# A nanobody against the LmsL-like C-type lectin of Ptychodera flava

A surface that mixes aromatic rings with charged groups asks two things of a binder: it must shield the rings from water, and it must leave each charge either solvated or paired. This site on the LmsL-like C-type lectin from Ptychodera flava poses that problem across a helix, strands and loops.

Target sequence: MLYRVLSLLFIVWEVSAVYYEAEDKYSSSVCPQYWYPYKDSCYRFFDYEVNWSLAESECRLYGFNSHLVSIHSVDENDFVFAFQGGFNNMWIGLNDAAETGTYRWSDGSPFDFYTWQPDQPDHSCGLRCSSDCVEMAAWSSYSDRWNDEDCDQNRRFICKQPQTLA

Starting nanobody (VHH) sequence: QVQLQESGGGSVQAGGSLRLSCVASGSILRILTMDWYRQAPGKQRELVAGINIFGSTKYGDFVKGRFTISRDNAKNTVYLQMDSLKPEDTAVYYCAAGLLLSADDFRKYWGHGTQVTVSS

Modelled complex:
């Protein structure tokens, strides 16, 4: 009886320690559940398709500083691309809604980095839509690079927000 | 320091099976994505299967349910179970991974490849 109780407590301790270590290393307190930390920010992939405006609105539901992802380096671009494993075209926060041909991040951060596909942006939306929005390409010859697209198209998306100070 | 090591390649008759493994070793905080690519002579490298941090999987159209990707986070290992192999599956198979080495350090790594040969 006593040996079995001690053995069960030891087994539970070992299992709890393993799960806690794995979760604690990744799920530690600077980001909400399902959000992944990278440098000073938290990121989350959403596995459903909506137009650009609704995607931005969905991101903002997670906090006043939560927006469609802005990208400021090749390393950040590679990190963001890794979440979807290369299978999904995804909305990012870049658009020209305020002024046609002038791209801005929806979170207001500086437009200080870009990685366009060849011959992009090509304004494929044309005269038939009010603005171009930007997607990160899935897997193609130019995966992880950007192209402009009709903002009314439905895409999966990634949100970004600042980390919570611990 | 960080390395990806593929194993499990080799020769098999058409209709046979192989299981590829890719082990990530070194100082790694988290594996965000792990993928298998293949390249046949004279062809472009193509995605075979991928698995993300949530355990969601995707497969190239040519797979048609014959291959299964899985991961074992405790062992930093990803597996590709390949069943019902065809001669057109003959290629070098590469493991690729997006690794978070620390909270500030994300890098992409490639293995050296393992040959798979399927004879008719």
């Amino acid at each position: 009886m006593l040996y079995r109780v001690l053995s069960l407590l030891f087994i539970v301790w070992e299992v709890s320690a393993v799960y806690y270590e794995a979760e604690d290393k990744y799920s530690s307190s600077v980001c909400p559940q399902y959000w992944y930390p990278y440098k000073d920010s938290c990121y989350r992939f959403f596995d459903y398709e909506v137009n650009w405006s609704l995607a931005e609105s969905e991101c903002r539901l997670y906090g006043f500083n939560s927006h469609l992802v802005s990208i400021h380096s090749v390393d950040e671009n590679d990190f963001v691309f890794a979440f979807q494993g290369g299978f999904n075209n995804m909305w990012i926060g870049l658009n020209d809604a305020a002024e046609t041909g002038t791209y801005r991040w929806s979170d207001g951060s500086p437009f200080d980095f870009y990685t366009w596909q060849p011959d992009q942006p090509d304004h494929s939306c044309g005269l038939r839509c009010s603005s171009d929005c930007v997607e990160m390409a899935a897997w193609s010859s130019y995966s992880d690079r950007w192209n402009d697209e009709d903002c009314d198209q439905n895409r999966r998306f990634i949100c970004k927000q600042p980390q919570t100070l611990a | 320091q960080v390395q990806l090591q593929e194993s499990g390649g080799g020769s098999v008759q058409a209709g046979g099976s192989l299981r590829l493994s890719c082990v990530a070793s070194g100082s790694i905080l988290r594996i965000l994505t792990m993928d298998w690519y293949r390249q046949a002579p004279g062809k472009q490298r193509e995605l075979v299967a991928g698995i993300n941090i949530f355990g969601s999987t995707k497969y190239g159209d040519f797979v048609k349910g014959r291959f299964t990707i899985s991961r074992d986070n405790a062992k930093n290992t990803v597996y590709l179970q390949m069943d019902s192999l065809k001669p057109e599956d003959t290629a070098v198979y590469y493991c690729a991974a997006g690794l978070l080495l620390s909270a500030d350090d994300f890098r992409k790594y490639w293995g050296h490849g393992t040959q798979v040969t399927v004879s008719s």

The target's helix carries Asp78, Phe79, Ala82 and Phe83, its strands carry Tyr36, Pro37, Tyr38 and Phe45, and its loops supply Lys39, Asp40, Gly85 and Phe87. Numbering runs sequentially along each chain and follows no antibody scheme.

All structures and outcomes here are computational predictions, and none has been tested experimentally. Each mutant is built from and compared with the parent sequence, meaning the best design up to that point.

## The three binding loops

The first mutant changes binder Leu29 to Trp, Thr33 to Phe and Asp35 to Thr, all in CDR1. The starting design has no reliable placement on the target, so its residues have no assignable contacts. Together the edits are predicted to be roughly neutral, and they are not kept. Even with the added aromatic surface, the pose stays uncertain.

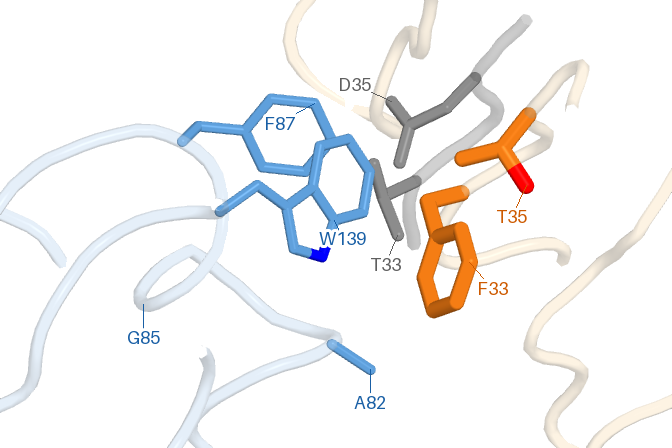
Binder Thr33 to Phe and Asp35 to Thr near target Ala82, Gly85, Phe87 and Trp139, with old side chains gray, new ones orange and target residues blue. Here and below, any dashes link polar atoms that lie close in one sampled model; the description keeps to bonds found in a majority of the models.

In CDR3, binder Phe106 to Gly removes a whole side chain. The mutant is predicted to bind more weakly and still has no settled pose. Lost hydrophobic surface or a floppier loop could be responsible.

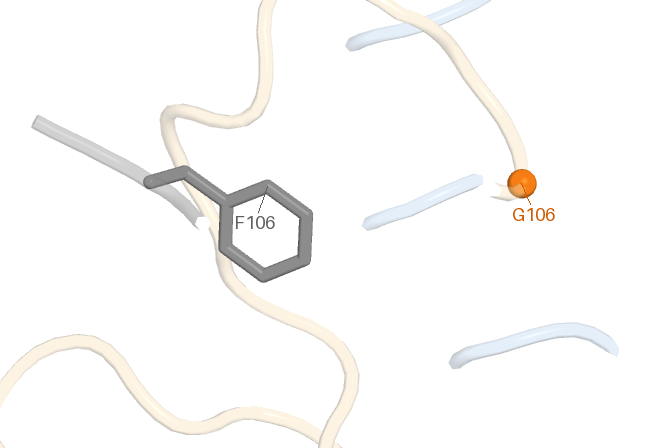
Binder Phe106 to Gly, with the old binder laid onto the new pose and no target residue close enough to draw.

Binder Leu29 to Trp returns alongside two CDR2 edits, Ile53 to Tyr and Lys58 to Tyr. This all-aromatic set is predicted to be harmful. There are no dependable contacts to show which edit is at fault.

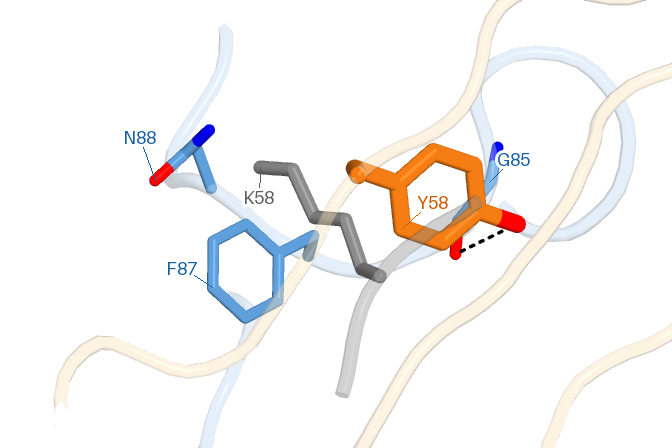
Binder Lys58 to Tyr beside target Gly85, Phe87 and Asn88.

Another mutant adds a polar group to each binder loop, through Leu29 to Glu, Ile53 to Tyr and Phe106 to Thr. Predicted binding weakens. The placement remains unresolved, and so does the cause.

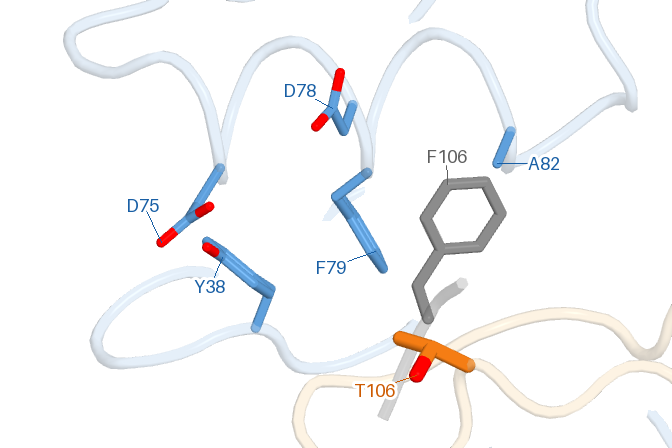
Binder Phe106 to Thr with target Tyr38, Asp75, Asp78, Phe79 and Ala82.

On its own, binder Lys58 to Phe trades a flexible, charged side chain for a ring. The edit is predicted to be harmful. This suggests that lysine offers something phenylalanine cannot, though no trustworthy pose shows what.

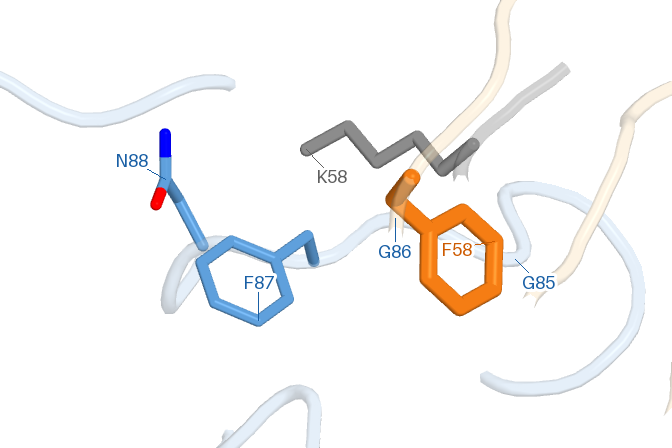
Binder Lys58 to Phe near target Gly85, Gly86, Phe87 and Asn88.

Binder Leu100 to Phe and Phe106 to Leu exchange two side chains within CDR3. Weaker binding is predicted, so the starting design remains the parent sequence. The pose is again uncertain, but since composition is unchanged, the location of each side chain probably matters.

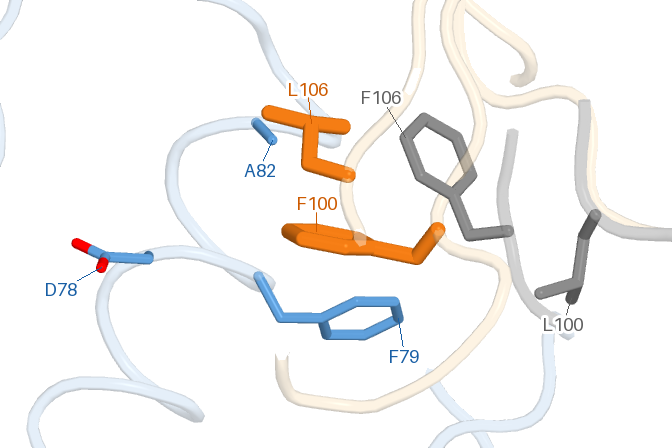
Binder Phe106 to Leu and Leu100 to Phe with target Asp78, Phe79 and Ala82, the old binder laid onto the new pose.

## CDR2 and accompanying CDR3 edits

Binder Ile53 to Leu, at a position with no assignable contacts, keeps the side chain's size and moves its branch point outward. The modelled interface improves, and this mutant becomes the parent sequence. The nanobody now takes a defined pose, with Leu53 against target Tyr36 and Phe83. The two side chains are similarly hydrophobic, so a better fit to these rings is the likely reason.

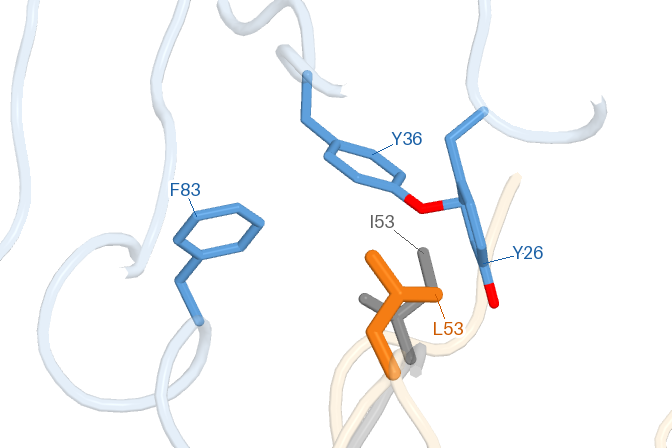
Binder Ile53 to Leu among target Tyr26, Tyr36 and Phe83.

Binder Gly50 to Asn and Lys58 to Val both concern target Phe87, which the glycine grazes and the lysine lies against. The pair is predicted to be harmful and is dropped. The defined pose is lost. Valine may be too short to reach the ring, or asparagine may crowd it.

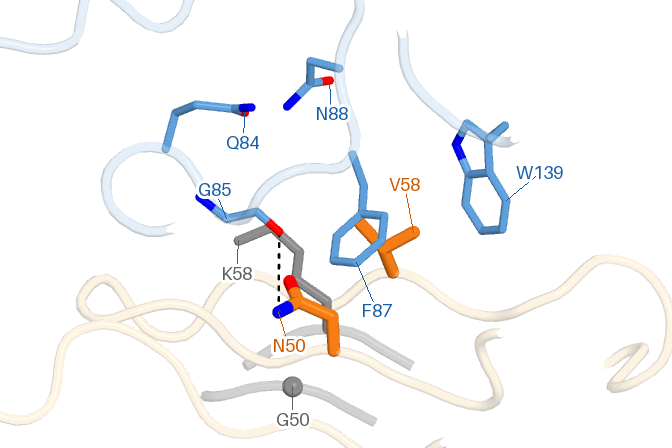
Binder Lys58 to Val and Gly50 to Asn with target Gln84, Gly85, Phe87, Asn88 and Trp139.

Binder Gly50 to Val, Asn52 to His and Phe54 to Glu come together. In the parent sequence, Gly50 brushes target Phe87, Asn52 lightly meets target Phe83, Gln84 and Gly85, and Phe54 nestles among target Tyr36, Phe45 and Phe83. The modelled interface deteriorates sharply, leaving no reliable pose. Putting a carboxylate into an aromatic cluster is a plausible cause, although the other edits may contribute.

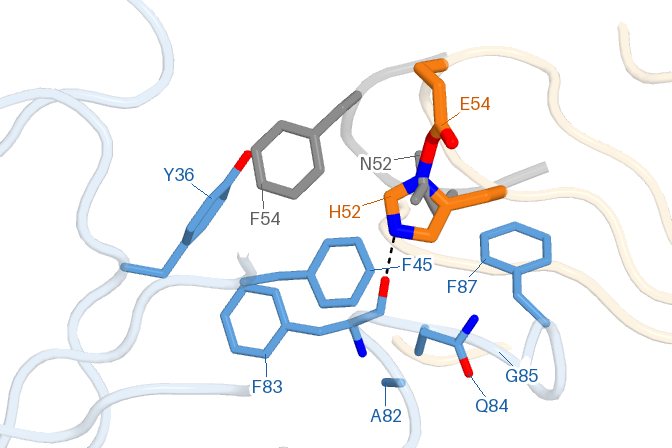
Binder Asn52 to His and Phe54 to Glu with target residues including Tyr36, Phe45, Phe83 and Gln84.

Binder Asn52 to Arg alters just the residue that skims target Phe83, Gln84 and Gly85. This mutant is predicted to bind more weakly, and its placement becomes uncertain. A long, charged side chain may not fit so near the target's loop.

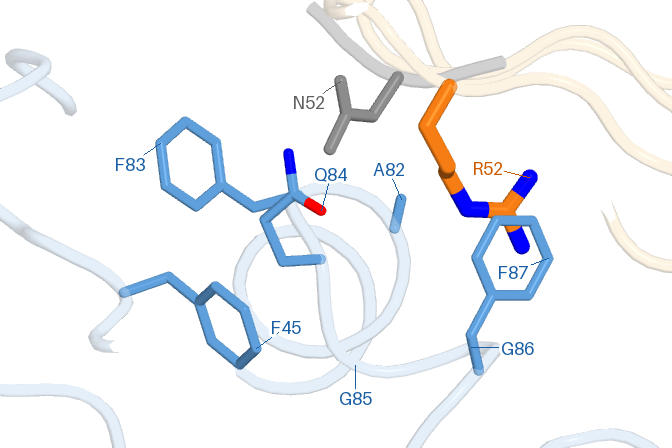
Binder Asn52 to Arg beside target Phe45 and the stretch from Ala82 to Phe87.

The next mutant combines binder Phe54 to Ile, Tyr59 to Gln and Phe106 to Met. Phe54 sits against target Tyr36, Phe45 and Phe83, Tyr59 has no consistent partner, and Phe106 covers target Tyr38, Asp78, Phe79 and Ala82. The combination is predicted to be harmful, and no clear pose survives. Loss of ring-to-ring packing at position 54 is one possible cause, but it is not isolated.

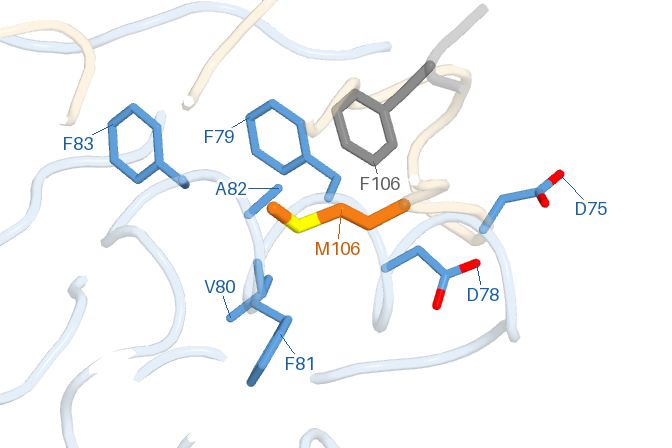
Binder Phe106 to Met with target residues including Asp78, Phe79 and Ala82, the mutant laid onto the earlier design's pose.

Binder Ser56 to Lys is paired with Phe106 to Tyr. The serine only just reaches target Asp47, while the phenylalanine rests on the target's helix and Tyr38. The modelled interface deteriorates, and the parent sequence still carries only Ile53 to Leu. With the pose undefined, either a buried hydroxyl or a poorly accommodated lysine is conjecture.

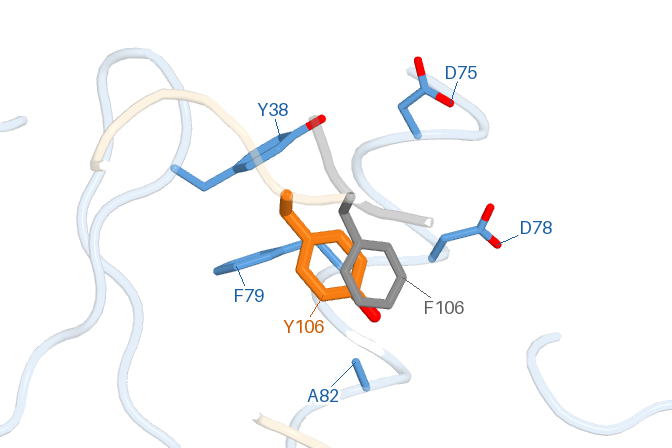
Binder Phe106 to Tyr near target Tyr38, Asp75, Asp78, Phe79 and Ala82.

## The target's strand and loop from Tyr36 to Asp40

Binder Arg30 to Leu changes a CDR1 residue that leans on target Tyr36. The mutant is predicted to bind far more tightly and becomes the parent sequence. Leu30 meets the same tyrosine, so the contacts alone do not explain the gain. Leucine probably covers the ring without the cost of immobilizing and partly desolvating an arginine.

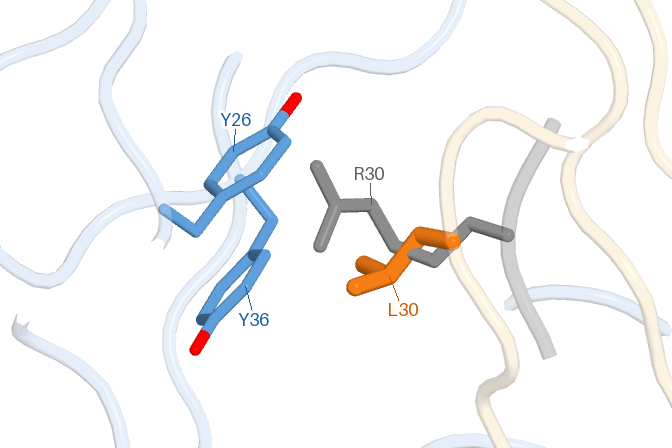
Binder Arg30 to Leu with target Tyr26 and Tyr36.

Binder Leu29 to Tyr, Ala103 to Pro and Asp104 to Arg are tried together. Leu29 contacts target Tyr26, Ala103 shares a backbone hydrogen bond with target Lys39, and Asp104 lies against that lysine. The set is predicted to be helpful, and all three edits carry forward.

Binder Tyr29 and Pro103 now both rest on target Pro37, and the backbone hydrogen bond persists. Binder Arg104 stays against target Lys39 and adds a salt bridge to target Asp40. Ring packing, a stiffer CDR3 and charge pairing could each contribute, and no single edit can take the credit.

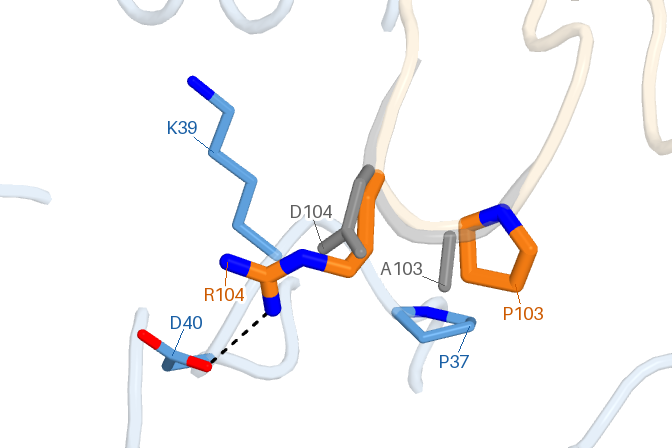
Binder Ala103 to Pro and Asp104 to Arg beside target Pro37, Lys39 and Asp40.

## CDR3 and the target's helix

Binder Gly98 to Ala accompanies Phe106 to Leu. The glycine has no lasting target contact, whereas the phenylalanine spans target Tyr38, Asp78, Phe79 and Ala82. Tighter binding is predicted, and both edits enter the parent sequence.

Leu106 keeps target Asp78 and Phe79, Ala98 grazes target Ala82, and binder Lys108 newly settles against Asp78. The loop may seat better with its bulk redistributed. Phe106 to Leu also appears in an earlier mutant predicted to bind more weakly, so it cannot be assumed helpful by itself.

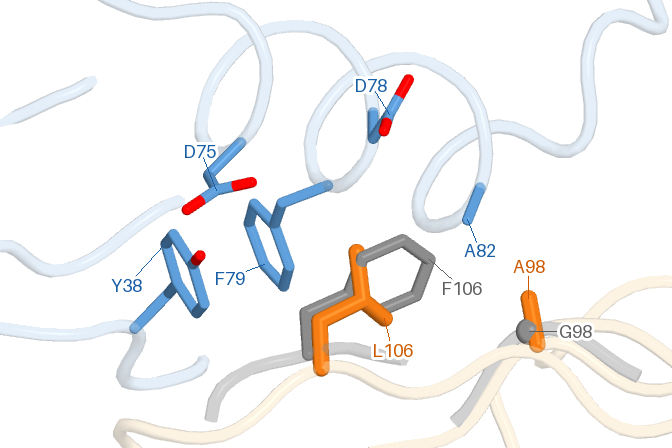
Binder Phe106 to Leu and Gly98 to Ala with target Tyr38, Asp75, Asp78, Phe79 and Ala82.

Binder Leu106 to Thr puts a shorter, more polar side chain where leucine meets target Asp78 and Phe79. The modelled interface deteriorates greatly, and the edit is discarded. Thr106 makes only a glancing contact with target Tyr38. Binder Pro103 leaves target Pro37, and binder Lys108 loses both its packing and its salt bridge with target Asp78. A new hydrogen bond from binder Ser56 to target Asp47 does not compensate. Hydrophobic bulk at position 106 appears to hold the neighbouring parts of CDR3 in place.

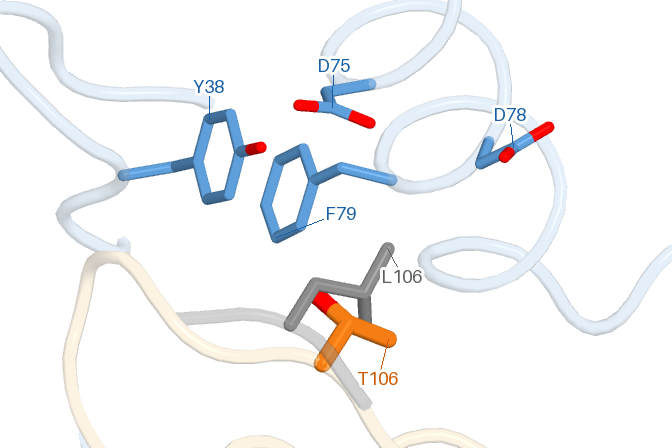
Binder Leu106 to Thr near target Tyr38, Asp75, Asp78 and Phe79.

## The whole interface

The best design carries Leu29 to Tyr, Arg30 to Leu, Ile53 to Leu, Gly98 to Ala, Ala103 to Pro, Asp104 to Arg and Phe106 to Leu. Its interface is confidently modelled, and it is predicted to bind far more tightly than the starting design.

Final sequence: QVQLQESGGGSVQAGGSLRLSCVASGSIYLILTMDWYRQAPGKQRELVAGINLFGSTKYGDFVKGRFTISRDNAKNTVYLQMDSLKPEDTAVYYCAAALLLSPRDLRKYWGHGTQVTVSS

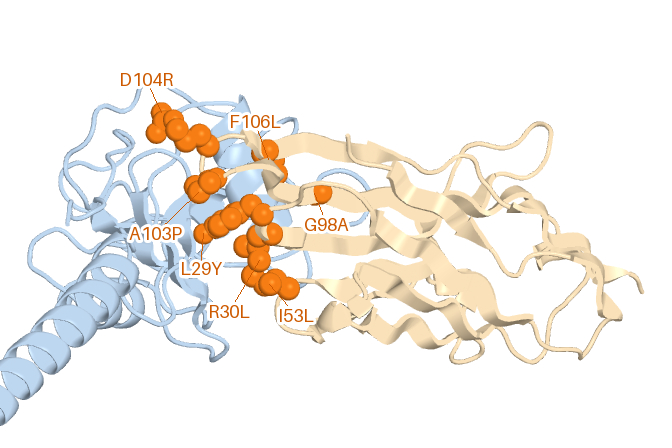
The whole final complex, with the target pale blue, the binder pale orange and side chains that differ from the start shown as orange spheres.

The predictions favor nonpolar cover for the target's aromatic rings. Binder Leu30, Leu53 and Phe54 gather around target Tyr36, with the latter two also reaching target Phe83, and both leucines are supported by single edits. Binder Leu32, Leu100 and Leu106 cover target Phe79, while binder Tyr29 and Pro103 meet target Pro37.

Around this core, the favored design has well-matched polar groups. Binder Asn52 and Lys58 lie against target Phe87 and hydrogen-bond to the backbone of target Gln84 and Gly85, respectively. Binder Arg104 pairs with target Asp40, and binder Lys108 with target Asp78.

On the binder, the predictions argue against arginine at 30 or 52, phenylalanine at 58, and glycine or threonine at 106. On the weaker evidence of combined edits, they also favor keeping Gly50 and Phe54. Simply adding aromatic rings brings no predicted gain, and the best-supported choice against this target's rings is a well-placed leucine.